Design review of a minibinder for a Nematocera GOLD domain-containing protein

A lysine on an exposed strand marks this site on the target, a GOLD domain-containing protein from Nematocera. The 64-residue starting binder meets it with a strand, a loop and a helix at once. All structures and changes in binding described here come from computation, and none has been measured.

Target sequence: MFRLAPNTQKCLRDEMQGNQIVAGEYEITNAPGQKIDYVVRDTKGHILAQKEDISKGKFSFTSEVYDTFEICFISQVPPSYRGIEQEVALDVKKGIETKSYEGVSQIFVDF

Starting binder: MTEEEIDKLNLTPPIVWYKGSLYFAIEFPEDNGDLSFEEVMQAQAIFRRRAKKRLRKKLKEEAQ

Predicted complex (target, then binder):
């Protein structure tokens, strides 16, 4: 959990192994009149995932090769607002498919 | 999680070719928010397999 000041952004960097699955769950402090977006990028700025105006949800992504990524949360407050600080709850887990039968996958979740 | 349960999610994740590799990112809507991390990852694995099947089929056809 971290705090995000109005019209700022914070990014979390991590790495993923090839064939690893990354899943995230987020929950944002309710703040009418302002919004938060998230963006997942590699270190060269290529966008792997993004969504505007988030509050609570889940996402996942995977890669066939080792890579590094950056998950950014971006506060957007209109010019007429001073805005408030919001709290971002983010939980990220990594897993790998260990077994696949008939369209069902077994996942080992790494903490 | 079964493929039938995955189909009920009604998701069409984009396929991203990047750095010569296949990348998949899935957004889960809030109304599907009861999924555990394991279920989210199972869904991701299934969509990845489906995309790989489509790619292999396309490459096989181009080789003819």
């Amino acid at each position: 959990m971290f705090r995000l000041a109005p019209n700022t952004q914070k990014c979390l960097r991590d790495e993923m192994q090839g064939n690893q699955i990354v899943a995230g769950e987020y929950e944002i402090t309710n703040a009418p009149g302002q919004k938060i977006d998230y963006v997942v990028r590699d270190t060269k700025g290529h966008i792997l995932a993004q969504k505007e105006d988030i509050s609570k949800g889940k996402f996942s992504f995977t890669s066939e090769v080792y890579d590094t990524f950056e998950i950014c949360f971006i506060s957007q407050v209109p010019p007429s607002y001073r805005g408030i600080e919001q709290e971002v709850a983010l939980d990220v887990k990594k897993g790998i498919e260990t077994k696949s039968y008939e369209g069902v996958s077994q996942i080992f979740v790494d903490f | 999680m079964t493929e039938e349960e995955i189909d009920k999610l009604n998701l069409t994740p984009p396929i991203v070719w990047y750095k010569g590799s296949l990348y998949f990112a899935i957004e889960f809507p809030e109304d599907n928010g009861d999924l555990s991390f394991e279920e989210v990852m199972q869904a991701q694995a299934i969509f990845r397999r489906r995309a790989k099947k489509r790619l292999r089929k396309k490459l096989k056809e181009e080789a003819q």

That lysine is target K58. The binder's second strand pairs with the target backbone at K58, S60 and T62, while its second helix lies across target I21, A23, K93 and I107. Each trial alters the working design, the best so far, and is compared with it.

Trial 1. I26N changes a second-strand residue paired with target S60. In the following loop, E30M replaces a glutamate grazing target S55 and K56, and L35F a leucine whose backbone bonds to K58. Computed binding goes down sharply, with no reliable pose. Asparagine's weak preference for strands may contribute.

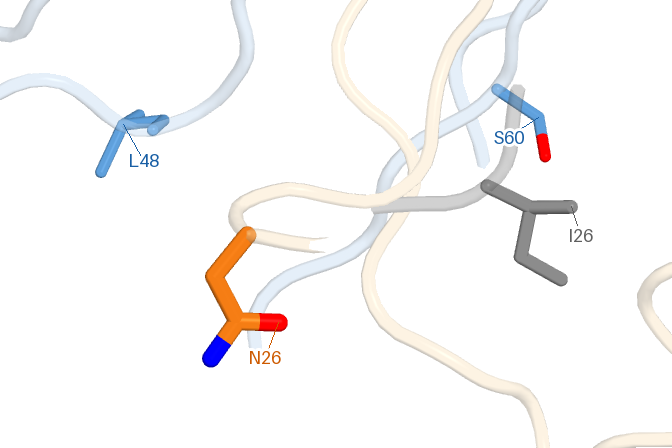
I26N overlaid on the earlier pose near target L48 and S60, with the old side chain gray, the new one orange and target residues blue. Only one of the repeated predictions is pictured each time, with dashes for its possible hydrogen bonds; the text counts only contacts that most of the models share.

Trial 2. F28Q removes a second-strand ring resting on target K58 and F59, and E38M alters a helix residue skimming target I107. The pair is predicted to weaken binding greatly. The binder's placement is uncertain, but lost aromatic packing is a plausible cause.

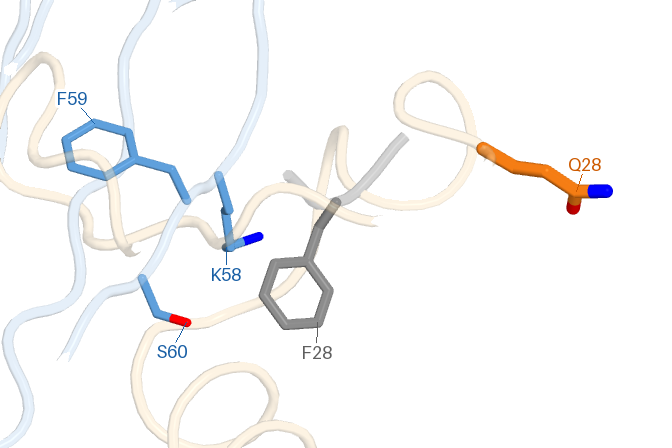
F28Q overlaid on the earlier pose, beside target K58, F59 and S60.

Trial 3. E27D shortens a strand side chain reaching target Y38 and K51, F28Y adds a hydroxyl near target F59, and M41Y replaces a helix methionine nestled among target I21, A23, K93 and I107. Predicted affinity decreases steeply. No dependable pose emerges, though either tyrosine could crowd a close fit.

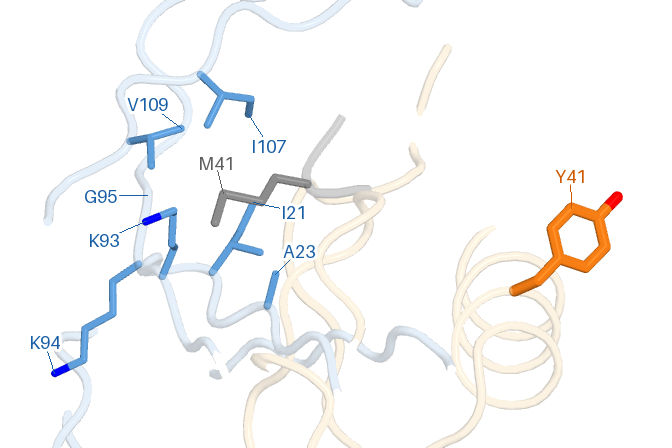
M41Y overlaid on the earlier pose, among target I21, A23, K93 and I107.

Trial 4. Y18W replaces a first-strand tyrosine hydrogen-bonded to target D42, while F37Y modifies a helix ring lying over target A23, G24 and E25. Predicted binding is reduced. The new contacts are unclear; removing one hydroxyl or burying another might be responsible.

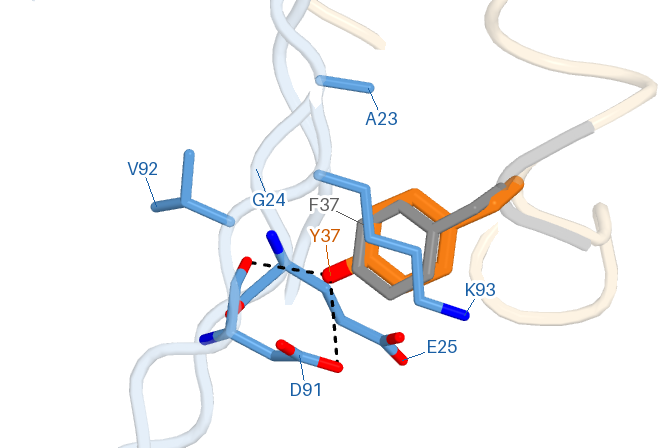
F37Y with target A23, G24, E25, D91 and K93.

Trial 5. K19E reverses a loop charge that pairs with target D42 and D67, and I46K changes a helix residue brushing target G103 and S105. Computed binding goes down, leaving no trustworthy pose. The two target aspartates may repel the new glutamate.

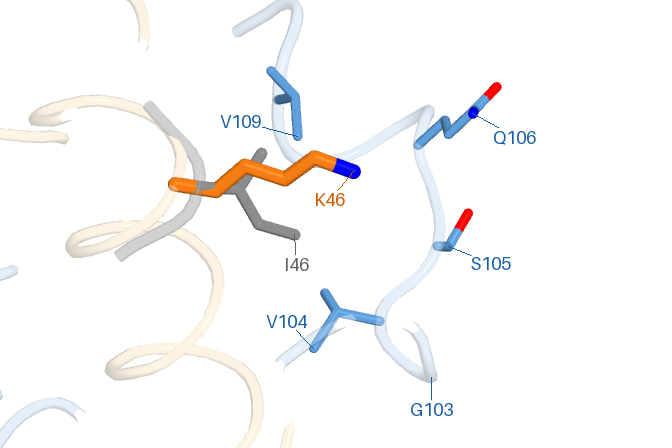
I46K near target G103, V104 and S105.

Trial 6. M1L alters the binder's first residue, at the fringe of target G103 and V104, and L35F enlarges the loop residue bonded to target K58. These mutations are predicted to diminish binding. Without a settled pose, contacts offer no explanation.

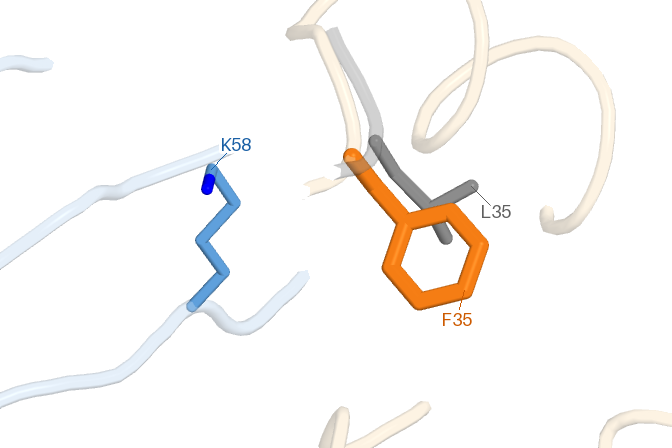
L35F beside target K58.

Trial 7. L22V trims a strand residue against target E64. Q44K replaces a helix glutamine that hydrogen-bonds to target S60 and sits against I21, F61 and T62. Predicted binding is greatly reduced. The geometry is unresolved, but a charge in that enclosed spot would probably be costly.

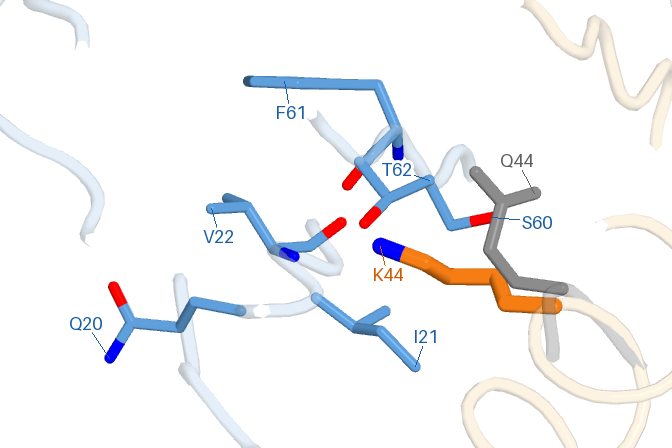
Q44K overlaid on the earlier pose, with target I21, S60, F61 and T62.

Trial 8. F28Y modifies the ring on target K58 and F59, and L35N makes the loop residue at K58 polar. Predicted affinity decreases sharply, again without a credible pose. Every variant at binder position 28 has fared badly so far, suggesting a need for phenylalanine, although none isolates it.

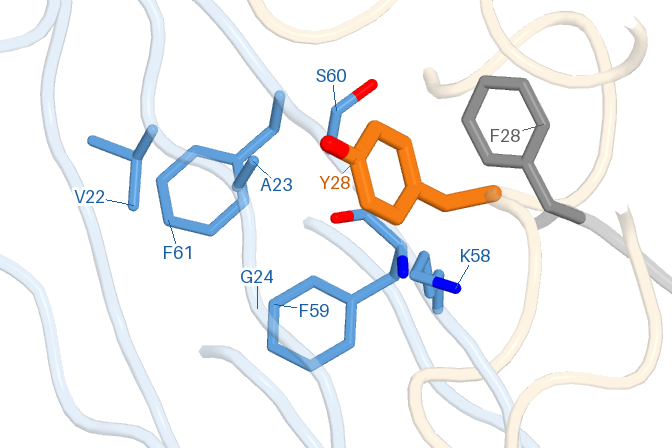
F28Y overlaid on the earlier pose, near target A23, K58 and F59.

Trial 9. L35F, beside target K58, joins F37Y, where the original ring spans target A23 to E25, D91 and K93. Computed binding goes far down, and no clear placement results. Both mutations have appeared in other losses, so this corner may resist added bulk.

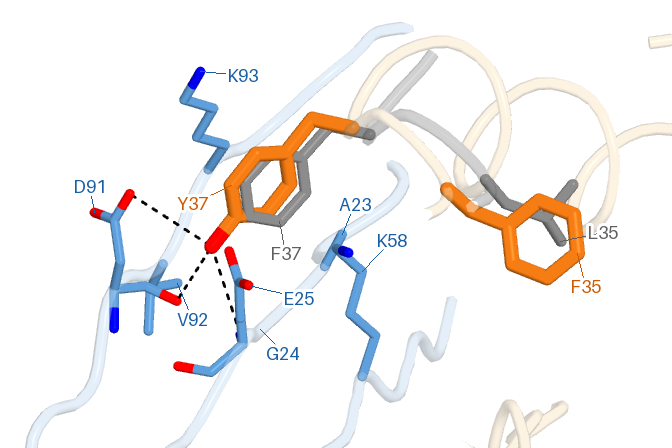
F37Y and L35F with target G24, E25, K58 and K93.

Trial 10. E30Q neutralizes the loop glutamate grazing target S55 and K56, and G33N replaces a loop glycine with no lasting contact. Predicted binding is essentially unchanged, and the starting binder remains the working design. Q30 hydrogen-bonds to target S55 and the N33 backbone to K58, but such bonds may merely replace those to water.

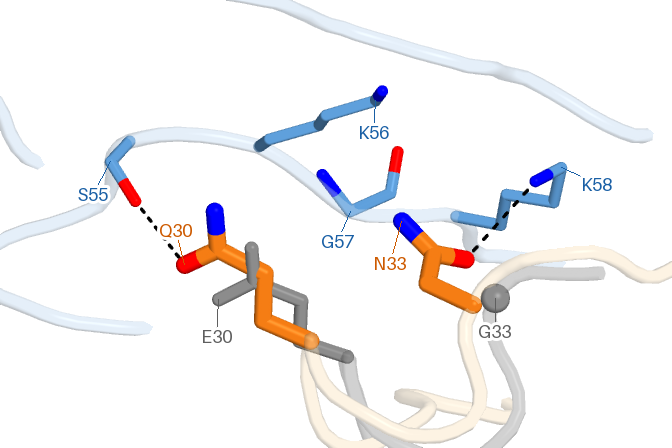
E30Q and G33N beside target S55 through K58.

Trial 11. P14R replaces a first-strand proline that makes no regular contact, and F24V shrinks a residue whose backbone pairs with target T62. Predicted affinity increases, and both mutations are kept. R14 hydrogen-bonds to the backbone of target I47, while V24 preserves the pairing. The new bond may help, as may better strand formation with proline gone and valine added.

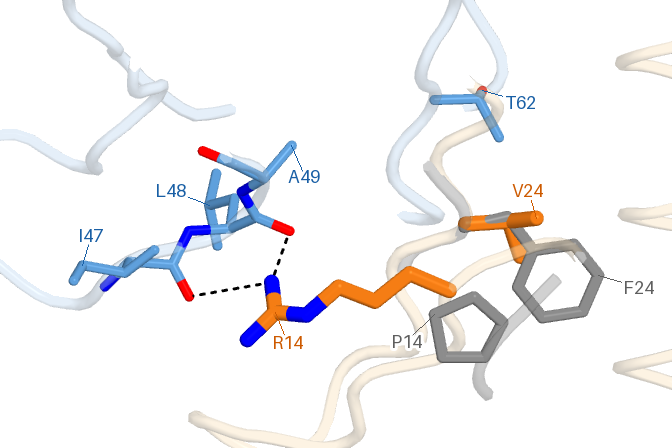
F24V and P14R with target I47, L48, A49 and T62.

Trial 12. E3Q changes a first-helix residue against target G103, K19M removes a positive charge now near target K44, and L22R replaces a leucine that packs and pairs with target E64. Together they are predicted to weaken binding. Q3 and R22 make only glancing contact, and M19 nothing steady. Lost backbone bonds to target G103 and E64 are a likely reason.

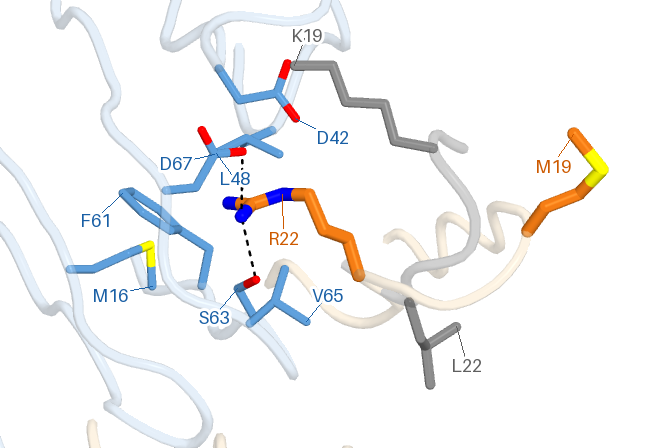
L22R and K19M near target D42, S63, V65 and D67.

Trial 13. L35R changes the loop leucine, now just brushing target K58, and M41Y replaces the methionine lodged between target I21, A23, K93 to G95 and I107. Computed binding goes down steeply. The R35 backbone bonds to K58, but Y41 loses touch with K93 to G95, and binder F28, F37 and Q42 each shed a contact. The rigid ring probably fits poorly where flexible methionine settles in.

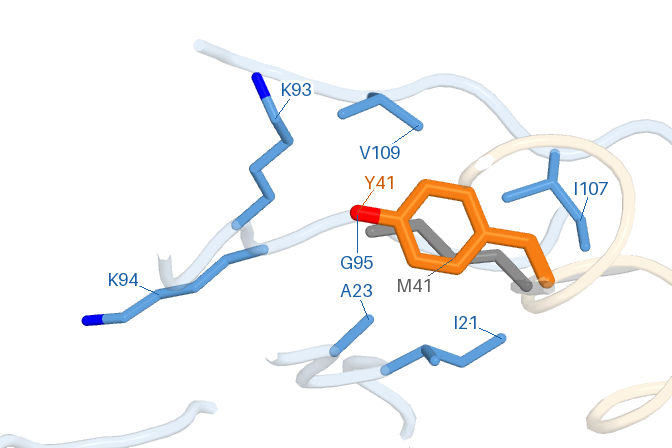
M41Y among target I21, A23, K93 to G95, I107 and V109.

Trial 14. On the first strand, V16H replaces a valine without a steady partner and Y18D a tyrosine against target H46. K52R changes a helix lysine just reaching target E64. The set is predicted to strengthen binding and enters the working design. D18 hydrogen-bonds to H46, H16 lightly meets it, and R52 forms a salt bridge with E64 and a hydrogen bond with target N19. Either polar patch could supply the gain.

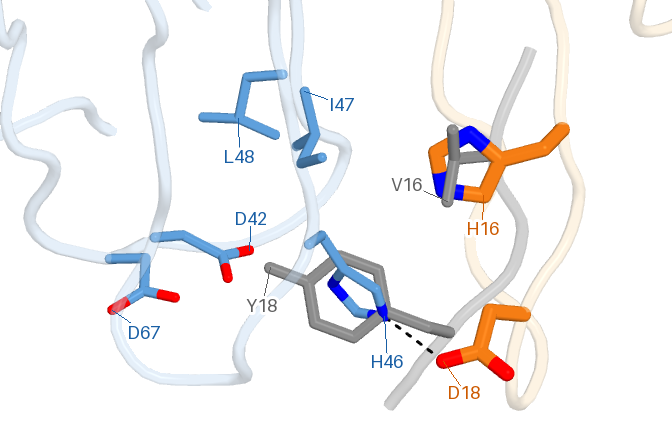
Y18D and V16H with target D42, H46 and I47.

Trial 15. E27D shortens the glutamate bonded to target Y26 and Y38, and Q42E charges a helix glutamine bonded to the backbone of target S105. Predicted affinity stays about level, and neither is kept. D27 holds both tyrosines and adds a salt bridge to target K51, while E42 loses its bond. The effects may cancel.

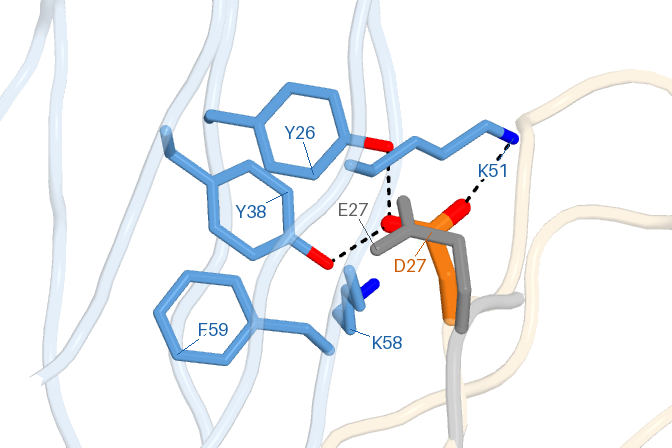
E27D with target Y26, Y38 and K51.

Trial 16. F28L replaces the ring on target K58 and F59, and E30R reverses the loop charge against target K56. Predicted binding is heavily reduced. L28 keeps its backbone pairing but no longer reaches F59, while R30 bonds to target S55 and the K56 backbone. The missing ring fits earlier losses, though repulsion from nearby lysines or the lost contacts of binder Q42 could contribute.

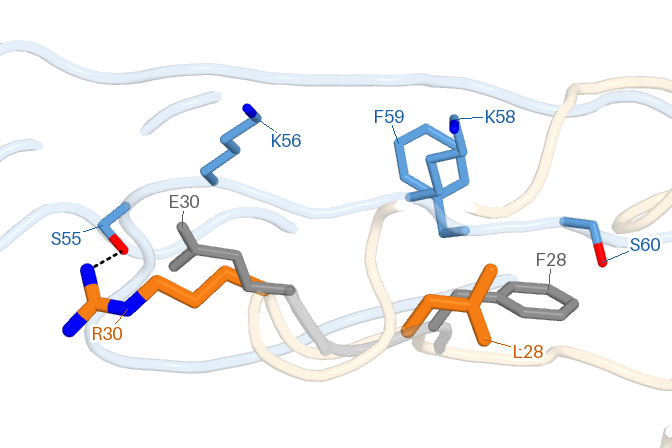
F28L and E30R beside target S55, K56, K58 and F59.

Trial 17. In the second helix, I46V trims a residue skimming target G103 and S105, and R48M replaces an arginine hydrogen-bonded to target N19 and T62. Computed binding goes up, and both carry forward. V46 has no steady contact, while M48 lies against T62 and target E64, and binder L22 regains packing and backbone pairing with E64. A flexible nonpolar side chain may let this end of the strand seat better.

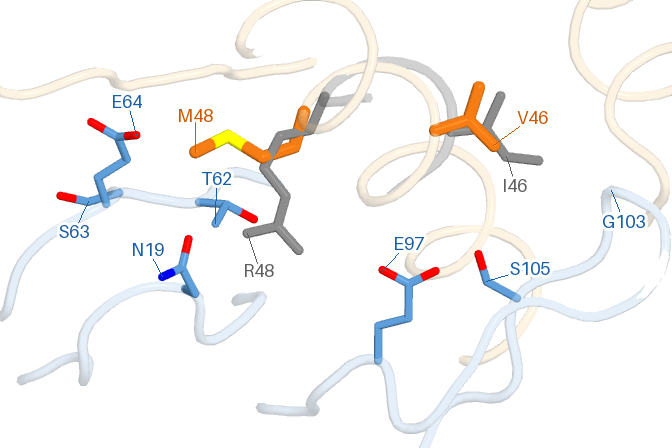
R48M and I46V with target N19, T62, E64 and S105.

Trial 18. A25G removes a second-strand methyl group resting on target L48 and F61. This lone mutation is predicted to boost binding and is retained. G25 itself makes little contact, but binder R14 and E27 now reach target Q50, and H16 bonds to the backbone of target I47. Although glycine usually destabilizes strands, here it may let its neighbors draw closer.

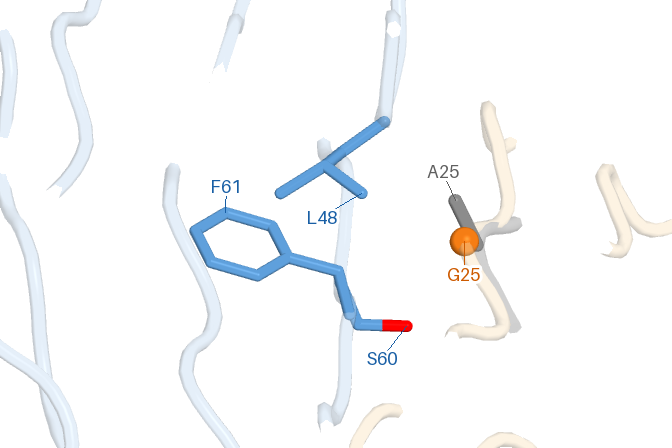
A25G beside target L48, S60 and F61.

Trial 19. L22R replaces the leucine against target E64, and S36P alters a loop serine with no persistent contact. Predicted affinity decreases sharply. R22 keeps the pairing and gains a salt bridge to E64, yet binder R14, D18 and Q42 each lose some packing. The local contacts do not explain the drop. Proline may shift the adjoining helix, though L22R also accompanies the loss in trial 12.

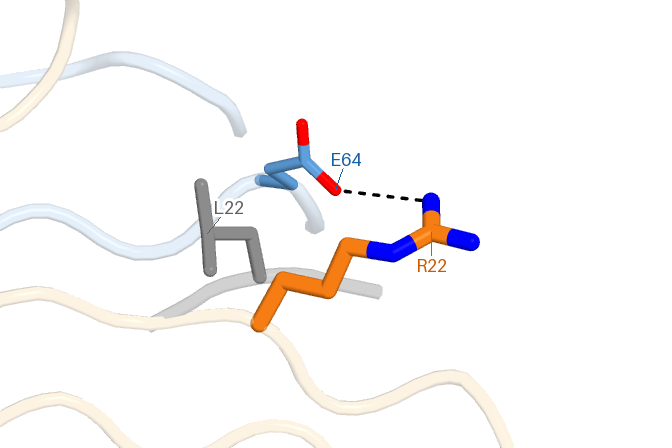
L22R beside target E64.

The best design comes from trial 18 and carries P14R, V16H, Y18D, F24V, A25G, I46V, R48M and K52R. Its predicted binding is greatly improved over the start, and its interface is modelled with confidence.

Final binder: MTEEEIDKLNLTPRIHWDKGSLYVGIEFPEDNGDLSFEEVMQAQAVFMRRARKRLRKKLKEEAQ

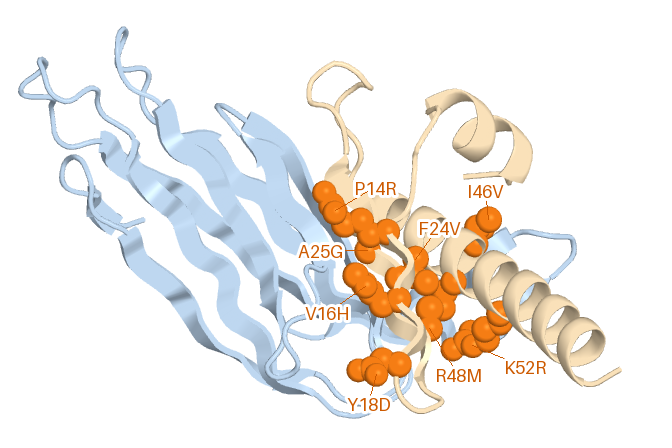
The final complex, with the target pale blue, the binder pale orange and side chains that differ from the start as orange spheres.

The predictions favor a binder strand whose positions 22, 24, 26 and 28 pair with target E64, T62, S60 and K58, carrying leucine, valine, isoleucine and phenylalanine respectively. Glycine at 25 is the only individually demonstrated gain in computed binding. On the helix, they favor keeping F37 over target G24, flexible M41 between target I21 and I107, and neutral Q44 at target S60, with nonpolar M48 and charged R52 near target E64. Polar R14, H16 and D18 suit the target's H46 to Q50 stretch.

The predictions discourage replacing F28, or placing tyrosine at 37 or 41, lysine at 44, phenylalanine at 35 or arginine at 22, although each warning rests on combined mutations. Overall, they favor new polar contacts only when strand pairing and central packing survive.